# A nanobody against a cervid UPAR/Ly6 protein

The starting design was a 121-residue nanobody modelled against a UPAR/Ly6 domain-containing protein from the deer family.

Target sequence: MILLPIVLMTLECFQCYRVNASGVCESRGGTCQTKENQQCFLRKIYEGGKLSYGHQGCSQLCIPMKLFNLNITVEYKCCQDSPLCNKF

Starting nanobody: DVQLQESGGGSVQAGGSLTLSCTASGLINRFYPMGWYRQAPGKERELIATIFFNGTKKYKDSVQGRFIITRDNTGDNTKSTVTLQMNRLKPEDTAVYYCNTQDLLRGTETWGQGTRVTVSS

Folding the sequences together gives this model.
Amino acid sequence: MILLPIVLMTLECFQCYRVNASGVCESRGGTCQTKENQQCFLRKIYEGGKLSYGHQGCSQLCIPMKLFNLNITVEYKCCQDSPLCNKF
Amino acid sequence: DVQLQESGGGSVQAGGSLTLSCTASGLINRFYPMGWYRQAPGKERELIATIFFNGTKKYKDSVQGRFIITRDNTGDNTKSTVTLQMNRLKPEDTAVYYCNTQDLLRGTETWGQGTRVTVSS
């Protein structure tokens, strides 16, 4: 068996399809390993100014930003500085 | 739901140009990140160009300087149309090209059906 130096070649991130407003993962929680050009991401969805739910995972399309429309705000954060940096 | 519609593929001789287009609809606003991927026969799908929320662009080295991704800022704020201008095409650019974005509210990825580009010698 060949051991891969995962820490040296990839970054481990929290992975949760849906995190509730209290910070608890309602889906099967776990981790993902970043692939080429991926970062850890954290999205928070606010409805009417209140945190409603979020997502955690790995993505190639991540850049820090907030998006606003009507009563919806999406806060999008990205990190690659340490394992599990996308904590809710 | 976020939906994508692609167009613009076709056949061209080496050295030629093509423009691909992708319209995402069902967005919160038009600034979703959008990417172009391609998949040549027998190879994995690879990300070749991205345009981010703030207009920042990123390219894979193999297309840098030949391909240009742009976002059309006109029209309905719930849609985003992104183009990929492909210049000085080479036979190795032959692939099926896919656009991709994330459905930020549902947390899923959305892919186009793909558009074929063939570059002959």

Numbering is sequential along each chain. The nanobody's CDR1 lay against target L61, L67 and N69, and CDR2 covered target L61, C62, I63 and M65. CDR3 reached target Y17, R43, I45, Y53, I72 and Y76, while the framework met target Q60 and E36.

All structures and binding effects here were computed, not measured. Each variant was made from, and compared with, the working design, meaning the best one so far.

## G to W at position 35 and F to Y at position 53

G35 in CDR1 grazed target L61, and F53 in CDR2 packed against target I63 and M65. Following these substitutions, predicted binding was greatly reduced. No reliable pose emerged. Tryptophan may not fit glycine's space, though neither change was isolated.

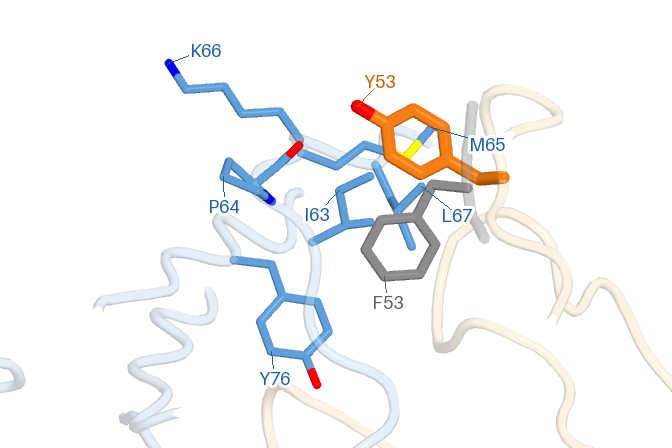
F to Y at position 53 with target I63, M65 and L67 (old side chain gray, new orange, target blue). Dashes in these pictures mark polar contacts in a single prediction; a bond that most other predictions lack is treated as absent in the text.

## E to Q at position 109

E109 in CDR3 had no lasting target contact. Removing its charge left predicted affinity about as it was, and the variant was not kept. Glutamine made no steady contact either, despite small rearrangements elsewhere.

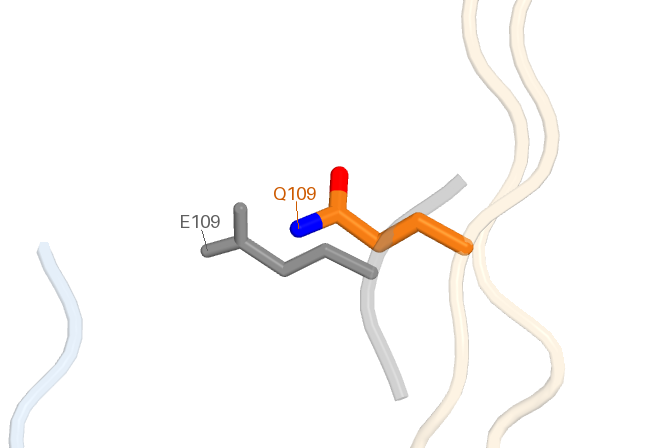
E to Q at position 109, with no target residue close enough to show.

## G to H at position 35

G35 lay just within reach of target L61. For this variant, the computed result was a large loss relative to the working design. The complex could not be placed reliably. Both rings tried here gave that result, suggesting little room for bulk.

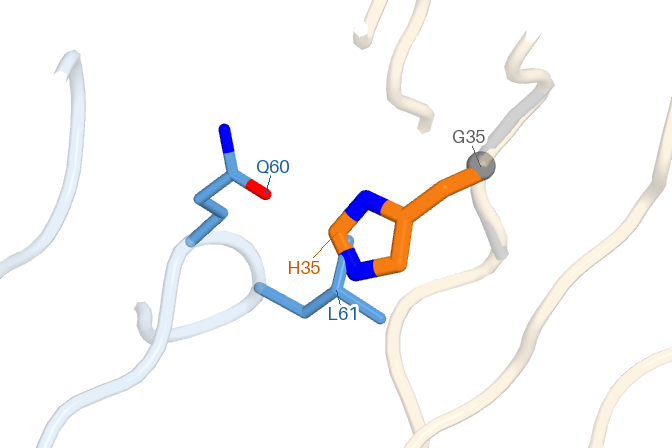
G to H at position 35 with target Q60 and L61.

## Y to L at position 32

Y32 in CDR1 rested against target L67. Here leucine lowered predicted binding. The pose became uncertain, perhaps because a branched side chain could not replace the ring's broad face.

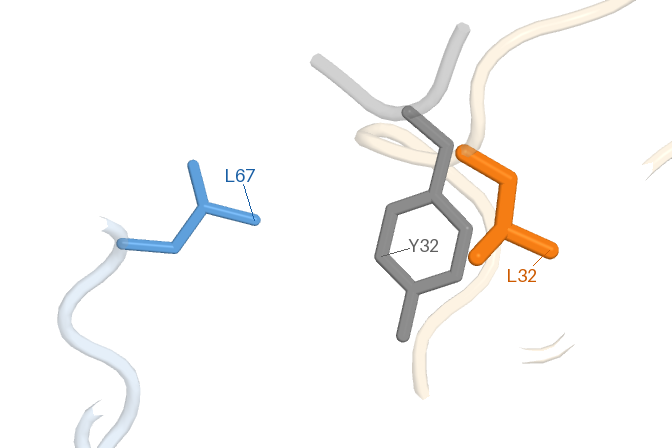
Y to L at position 32 with target L67.

## F to W at position 52 and G to L at position 107

F52 in CDR2 covered target L61, C62 and I63, while G107 in CDR3 brushed target Y17, R43 and H55. Following these substitutions, predicted binding fell sharply. No dependable pose remained. Both added bulk, and either could have crowded the interface.

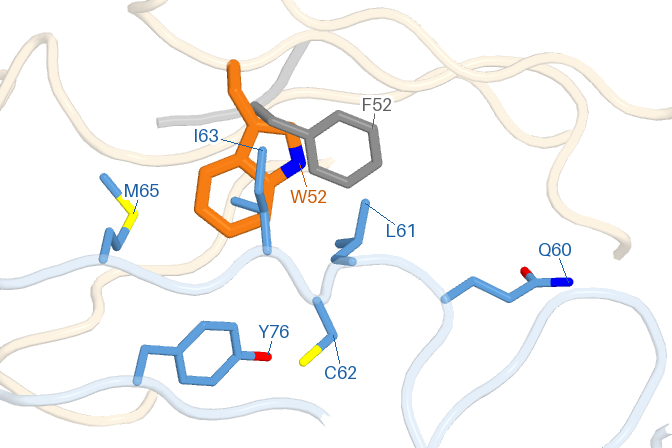
F to W at position 52 with target L61, C62, I63 and M65.

## Y to F at position 59

Y59 in CDR2 made no consistent target contact. Removing its hydroxyl improved predicted affinity, and this became the working design. F59 also stayed off the target, but the pose shifted, bringing binder F31 against target L67, N69 and I72. Binder I28 lost its hydrogen bond, F53 its packing on target M65, and K60 its salt bridge. The benefit was presumably indirect.

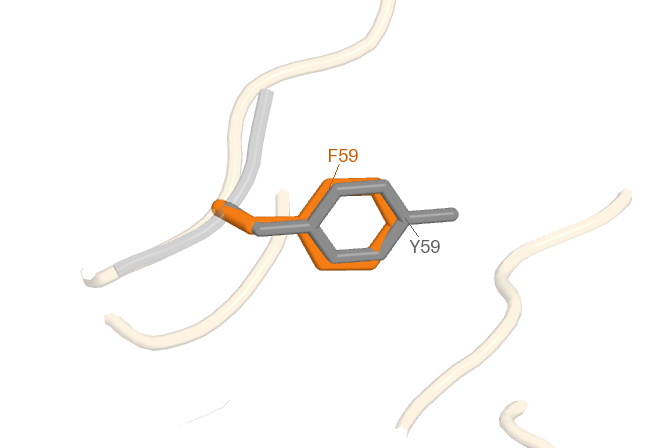
Y to F at position 59, with no target residue close enough to show.

## F to V at position 31

F31 in CDR1 now packed against target L67, N69, I72 and V74. The computed result for valine was a large loss, with no trustworthy pose. Valine was probably too short to span this mostly hydrophobic patch.

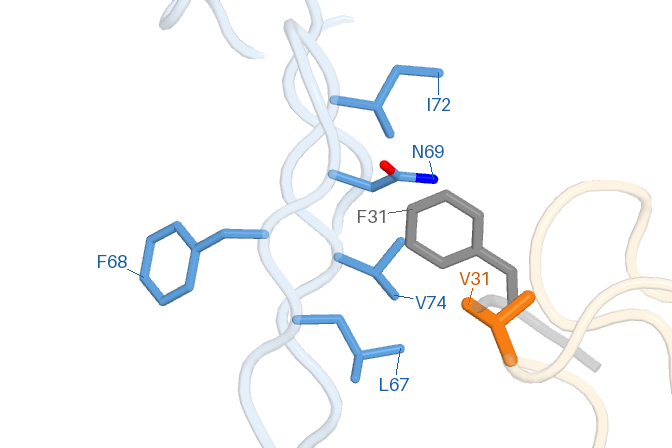
F to V at position 31 with target L67, F68, N69, I72 and V74.

## R to N at position 30

R30 in CDR1 only skimmed target L67, F68 and N69. Here asparagine raised predicted binding greatly and was carried forward. N30 hydrogen-bonded to the backbone of target F68, and binder F31 gained packing on that residue. A short amide probably suited the strand's edge better than long, flexible arginine.

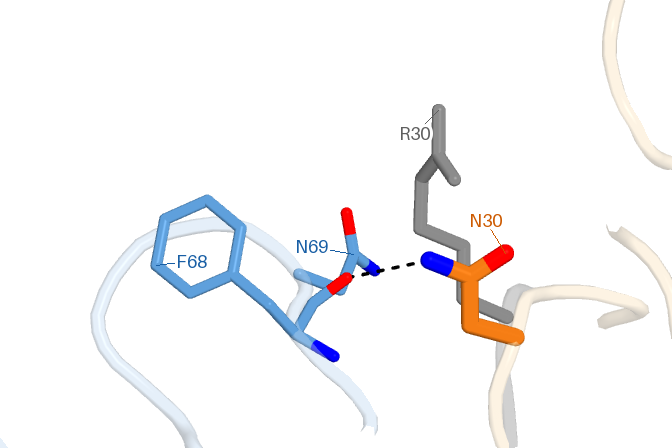
R to N at position 30 with target F68 and N69.

## T to S at position 56 and L to F at position 104

T56 in CDR2 rested on target M65. L104 in CDR3 packed against target R43 and Y76, its backbone bonding to target H55. Following these substitutions, predicted binding was greatly reduced. Serine nearly lost M65, while phenylalanine additionally reached target L61, L67 and V74. The lost methyl or the larger ring could have been responsible; extra contacts did not guarantee a better fit.

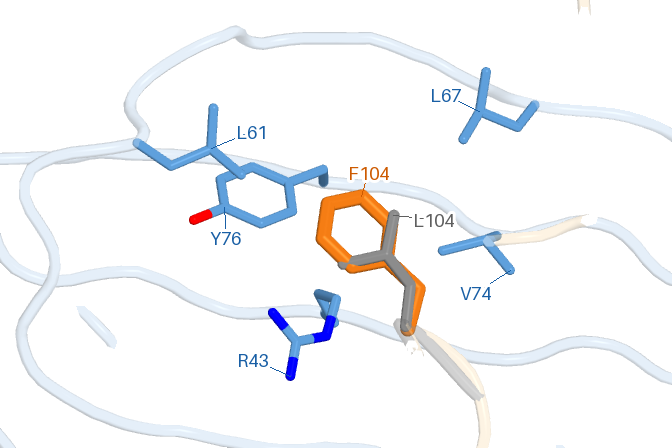
L to F at position 104 with target R43, L61, L67, V74 and Y76.

## E to Q at position 109, on the updated design

E109 still lacked a steady target contact. Glutamine again left predicted affinity essentially as it was and was not kept. It found no partner, suggesting that this charge mattered little.

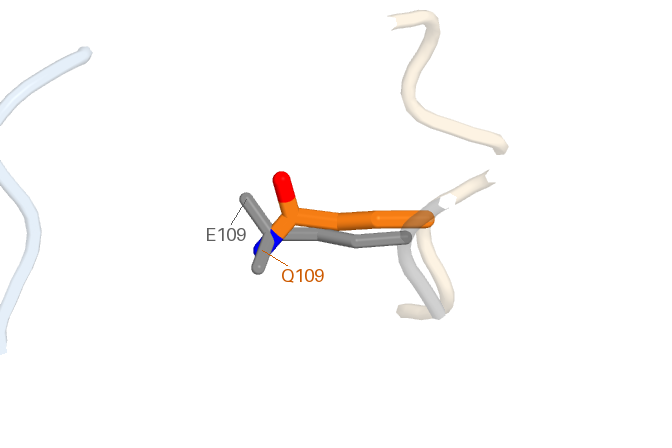
E to Q at position 109, with no target residue in view.

## G to F at position 107

G107 lightly touched target Y17, R43 and H55. The computed result for phenylalanine was a large loss. The ring packed against target R43, I45, H55 and V74, but the pose moved and binder F31 lost target F68, I72 and V74. Bulk here apparently displaced better packing, consistent with the earlier leucine variant.

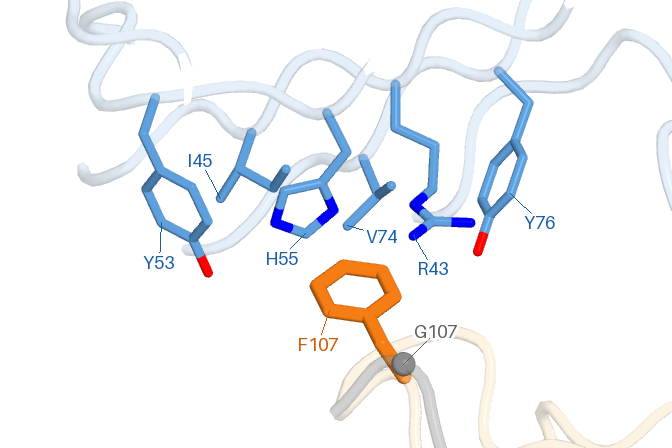
G to F at position 107 with target R43, I45, H55 and V74.

## I to S at position 28

I28 in CDR1 no longer held a steady target contact. Here serine kept predicted binding roughly steady and was not adopted. It also stayed clear of the target, which likely explained the tolerance.

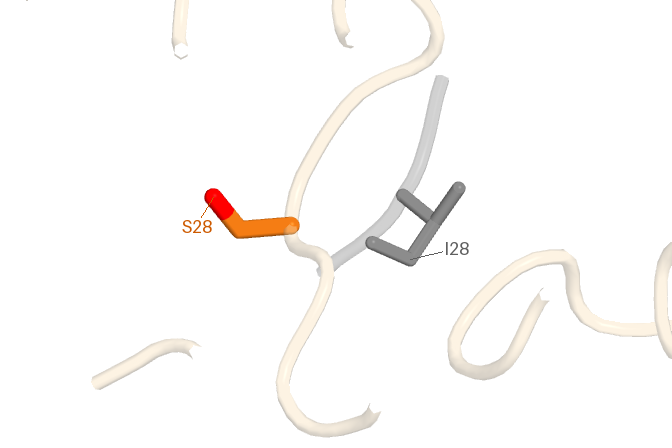
I to S at position 28, with no target residue close enough to show.

## N to S at position 29

N29 in CDR1 just brushed target N69. Following this substitution, predicted binding dropped sharply. Serine made no steady contact, the pose shifted, and binder F31 lost target F68, N69 and I72. Asparagine may have shaped the loop that presented F31.

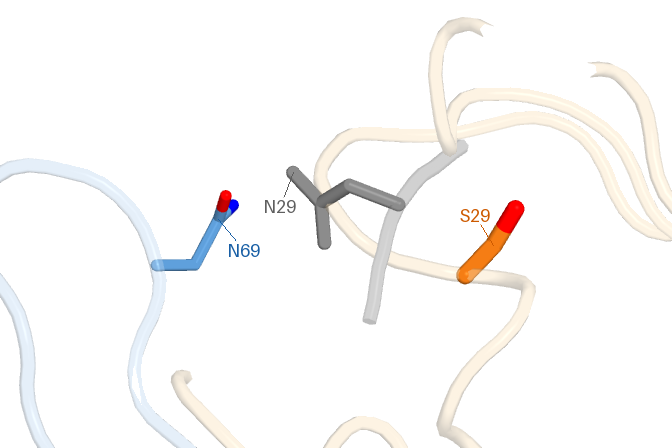
N to S at position 29 with target N69.

## L to E at position 104

L104 lay against target R43 and Y76. Glutamate greatly weakened predicted affinity, leaving no credible pose. A salt bridge with R43 might have seemed attractive, but burying a charge among largely nonpolar neighbours was probably too costly.

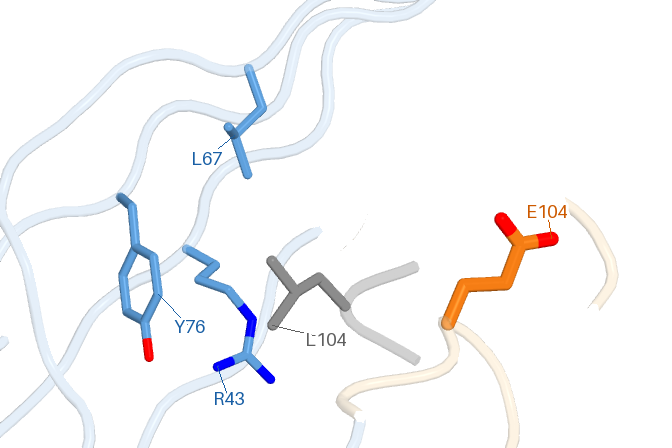
L to E at position 104 with target R43, L67 and Y76.

## P to I at position 33

P33 in CDR1 packed against target L61. The computed result for isoleucine was a loss relative to the working design. It gave up L61 and only grazed target Y76, suggesting that a larger, branched side chain fitted poorly.

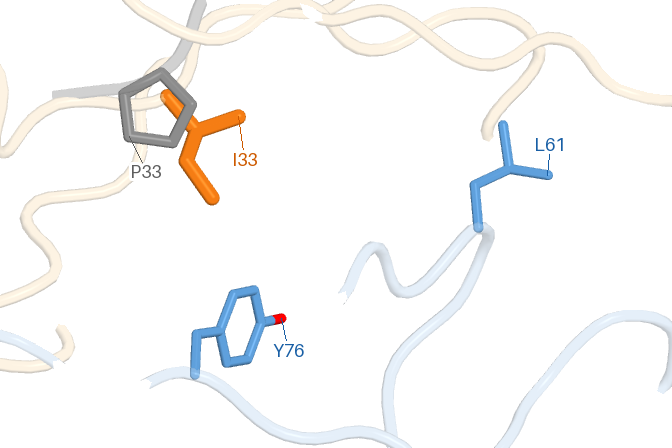
P to I at position 33 with target L61 and Y76.

## F to W at position 31 and L to I at position 104

F31 covered target L67, F68, N69, I72 and V74, and L104 met target R43 and Y76. Here the pair lowered predicted binding greatly. Tryptophan kept the same partners, but isoleucine lost Y76, and the framework lost backbone bonds to target Q60. Either altered shape could have disturbed the fit.

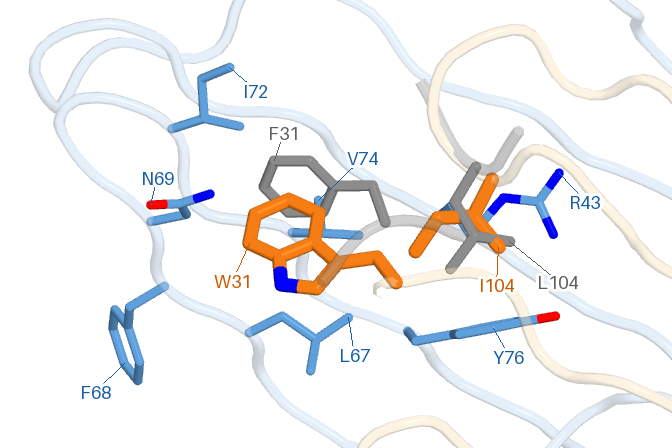
F to W at position 31 and L to I at position 104, with target R43, L67, I72 and Y76.

## F to Q at position 52

F52 now spanned target L61, I63, M65 and L67. Following this substitution, predicted binding was greatly reduced. Glutamine retained only M65, and its polar amide was probably a poor cover for this hydrophobic surface.

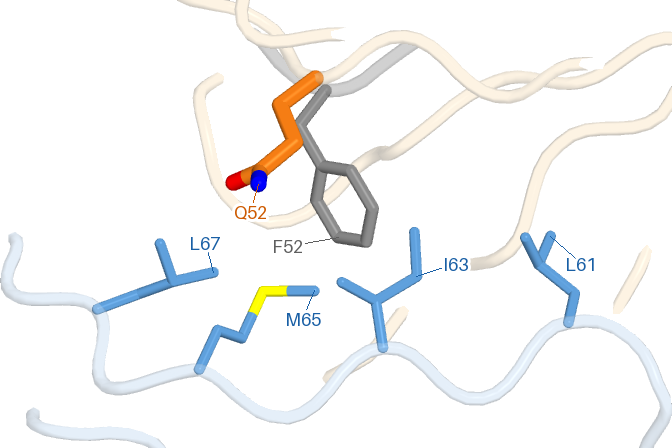
F to Q at position 52 with target L61, I63, M65 and L67.

## P to A at position 33 and F to D at position 53

P33 rested on target L61, whereas F53 no longer had a steady contact. The pair improved predicted affinity and became the working design. Alanine only brushed L61, and aspartate stayed off the target. Binder F52 traded target L67 for Y76, while binder N54 and T56 gained target L67 and I63, respectively. Smaller side chains may have let CDR2 settle, but neither substitution could be credited alone.

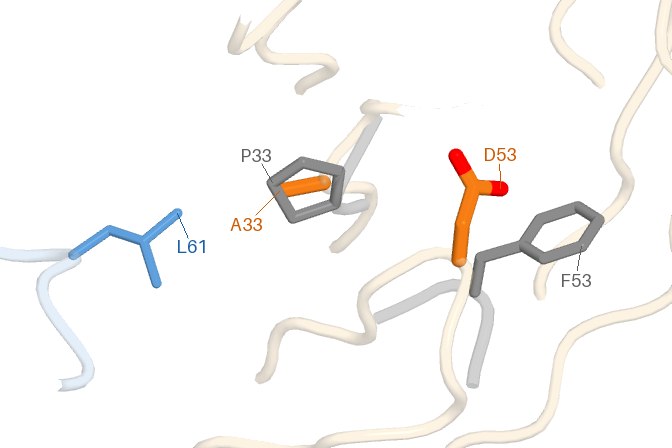
P to A at position 33 and F to D at position 53, with target L61.

## K to R at position 57

K57 in CDR2 grazed target I63. The computed result for arginine was near parity, and lysine was retained. Arginine touched I63 just as lightly, as expected for a conservative change at the periphery.

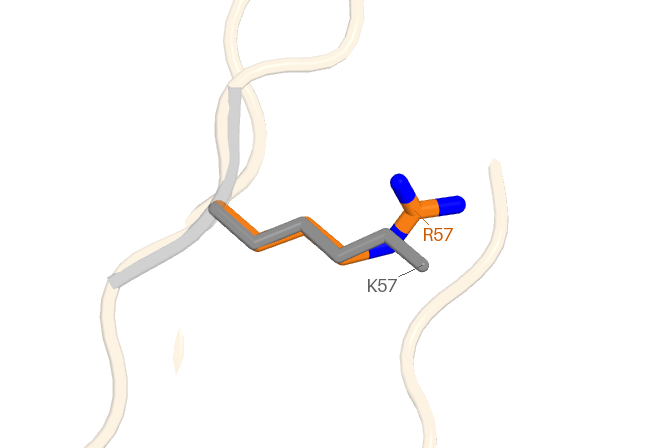
K to R at position 57, with no target residue close enough to show.

## The final design

The best design carried R to N at position 30, P to A at position 33, F to D at position 53 and Y to F at position 59. Its predicted binding far exceeded that of the start, and its interface was modelled confidently.

Final nanobody: DVQLQESGGGSVQAGGSLTLSCTASGLINNFYAMGWYRQAPGKERELIATIFDNGTKKFKDSVQGRFIITRDNTGDNTKSTVTLQMNRLKPEDTAVYYCNTQDLLRGTETWGQGTRVTVSS

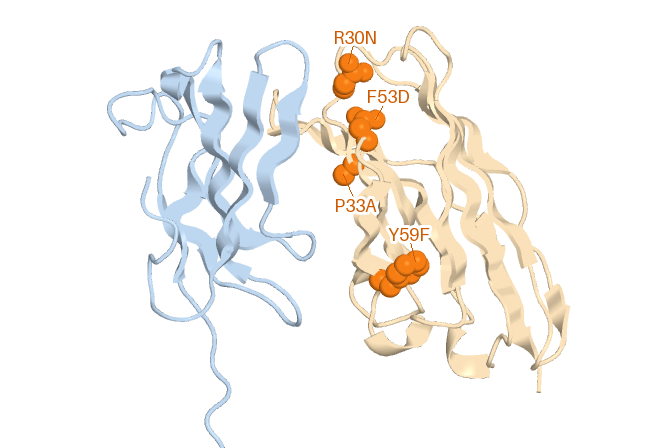
The final complex, with the target pale blue, the binder pale orange and the substituted side chains as orange spheres.

## What this target wants

The predictions favored covering the target's hydrophobic strands with well-fitted nonpolar side chains: binder F31 on target L67, F68, I72 and V74, binder F52 on target L61, I63, M65 and Y76, and binder L104 on target R43 and Y76. Binder L105, never varied, added packing on target I45 and I72 and backbone bonds to target Y53 and H55.

Around this core, the models preferred asparagine at binder position 30, finally hydrogen-bonded to target N69. They also favored N29, Y32 and F59, and alanine at 33 paired with aspartate at 53. Binder positions 28, 57 and 109 tolerated the changes tried.

The predictions argued against bulk at binder glycines 35 and 107, isoleucine at 33, a small side chain at 31, and polar or charged replacements at 52 and 104.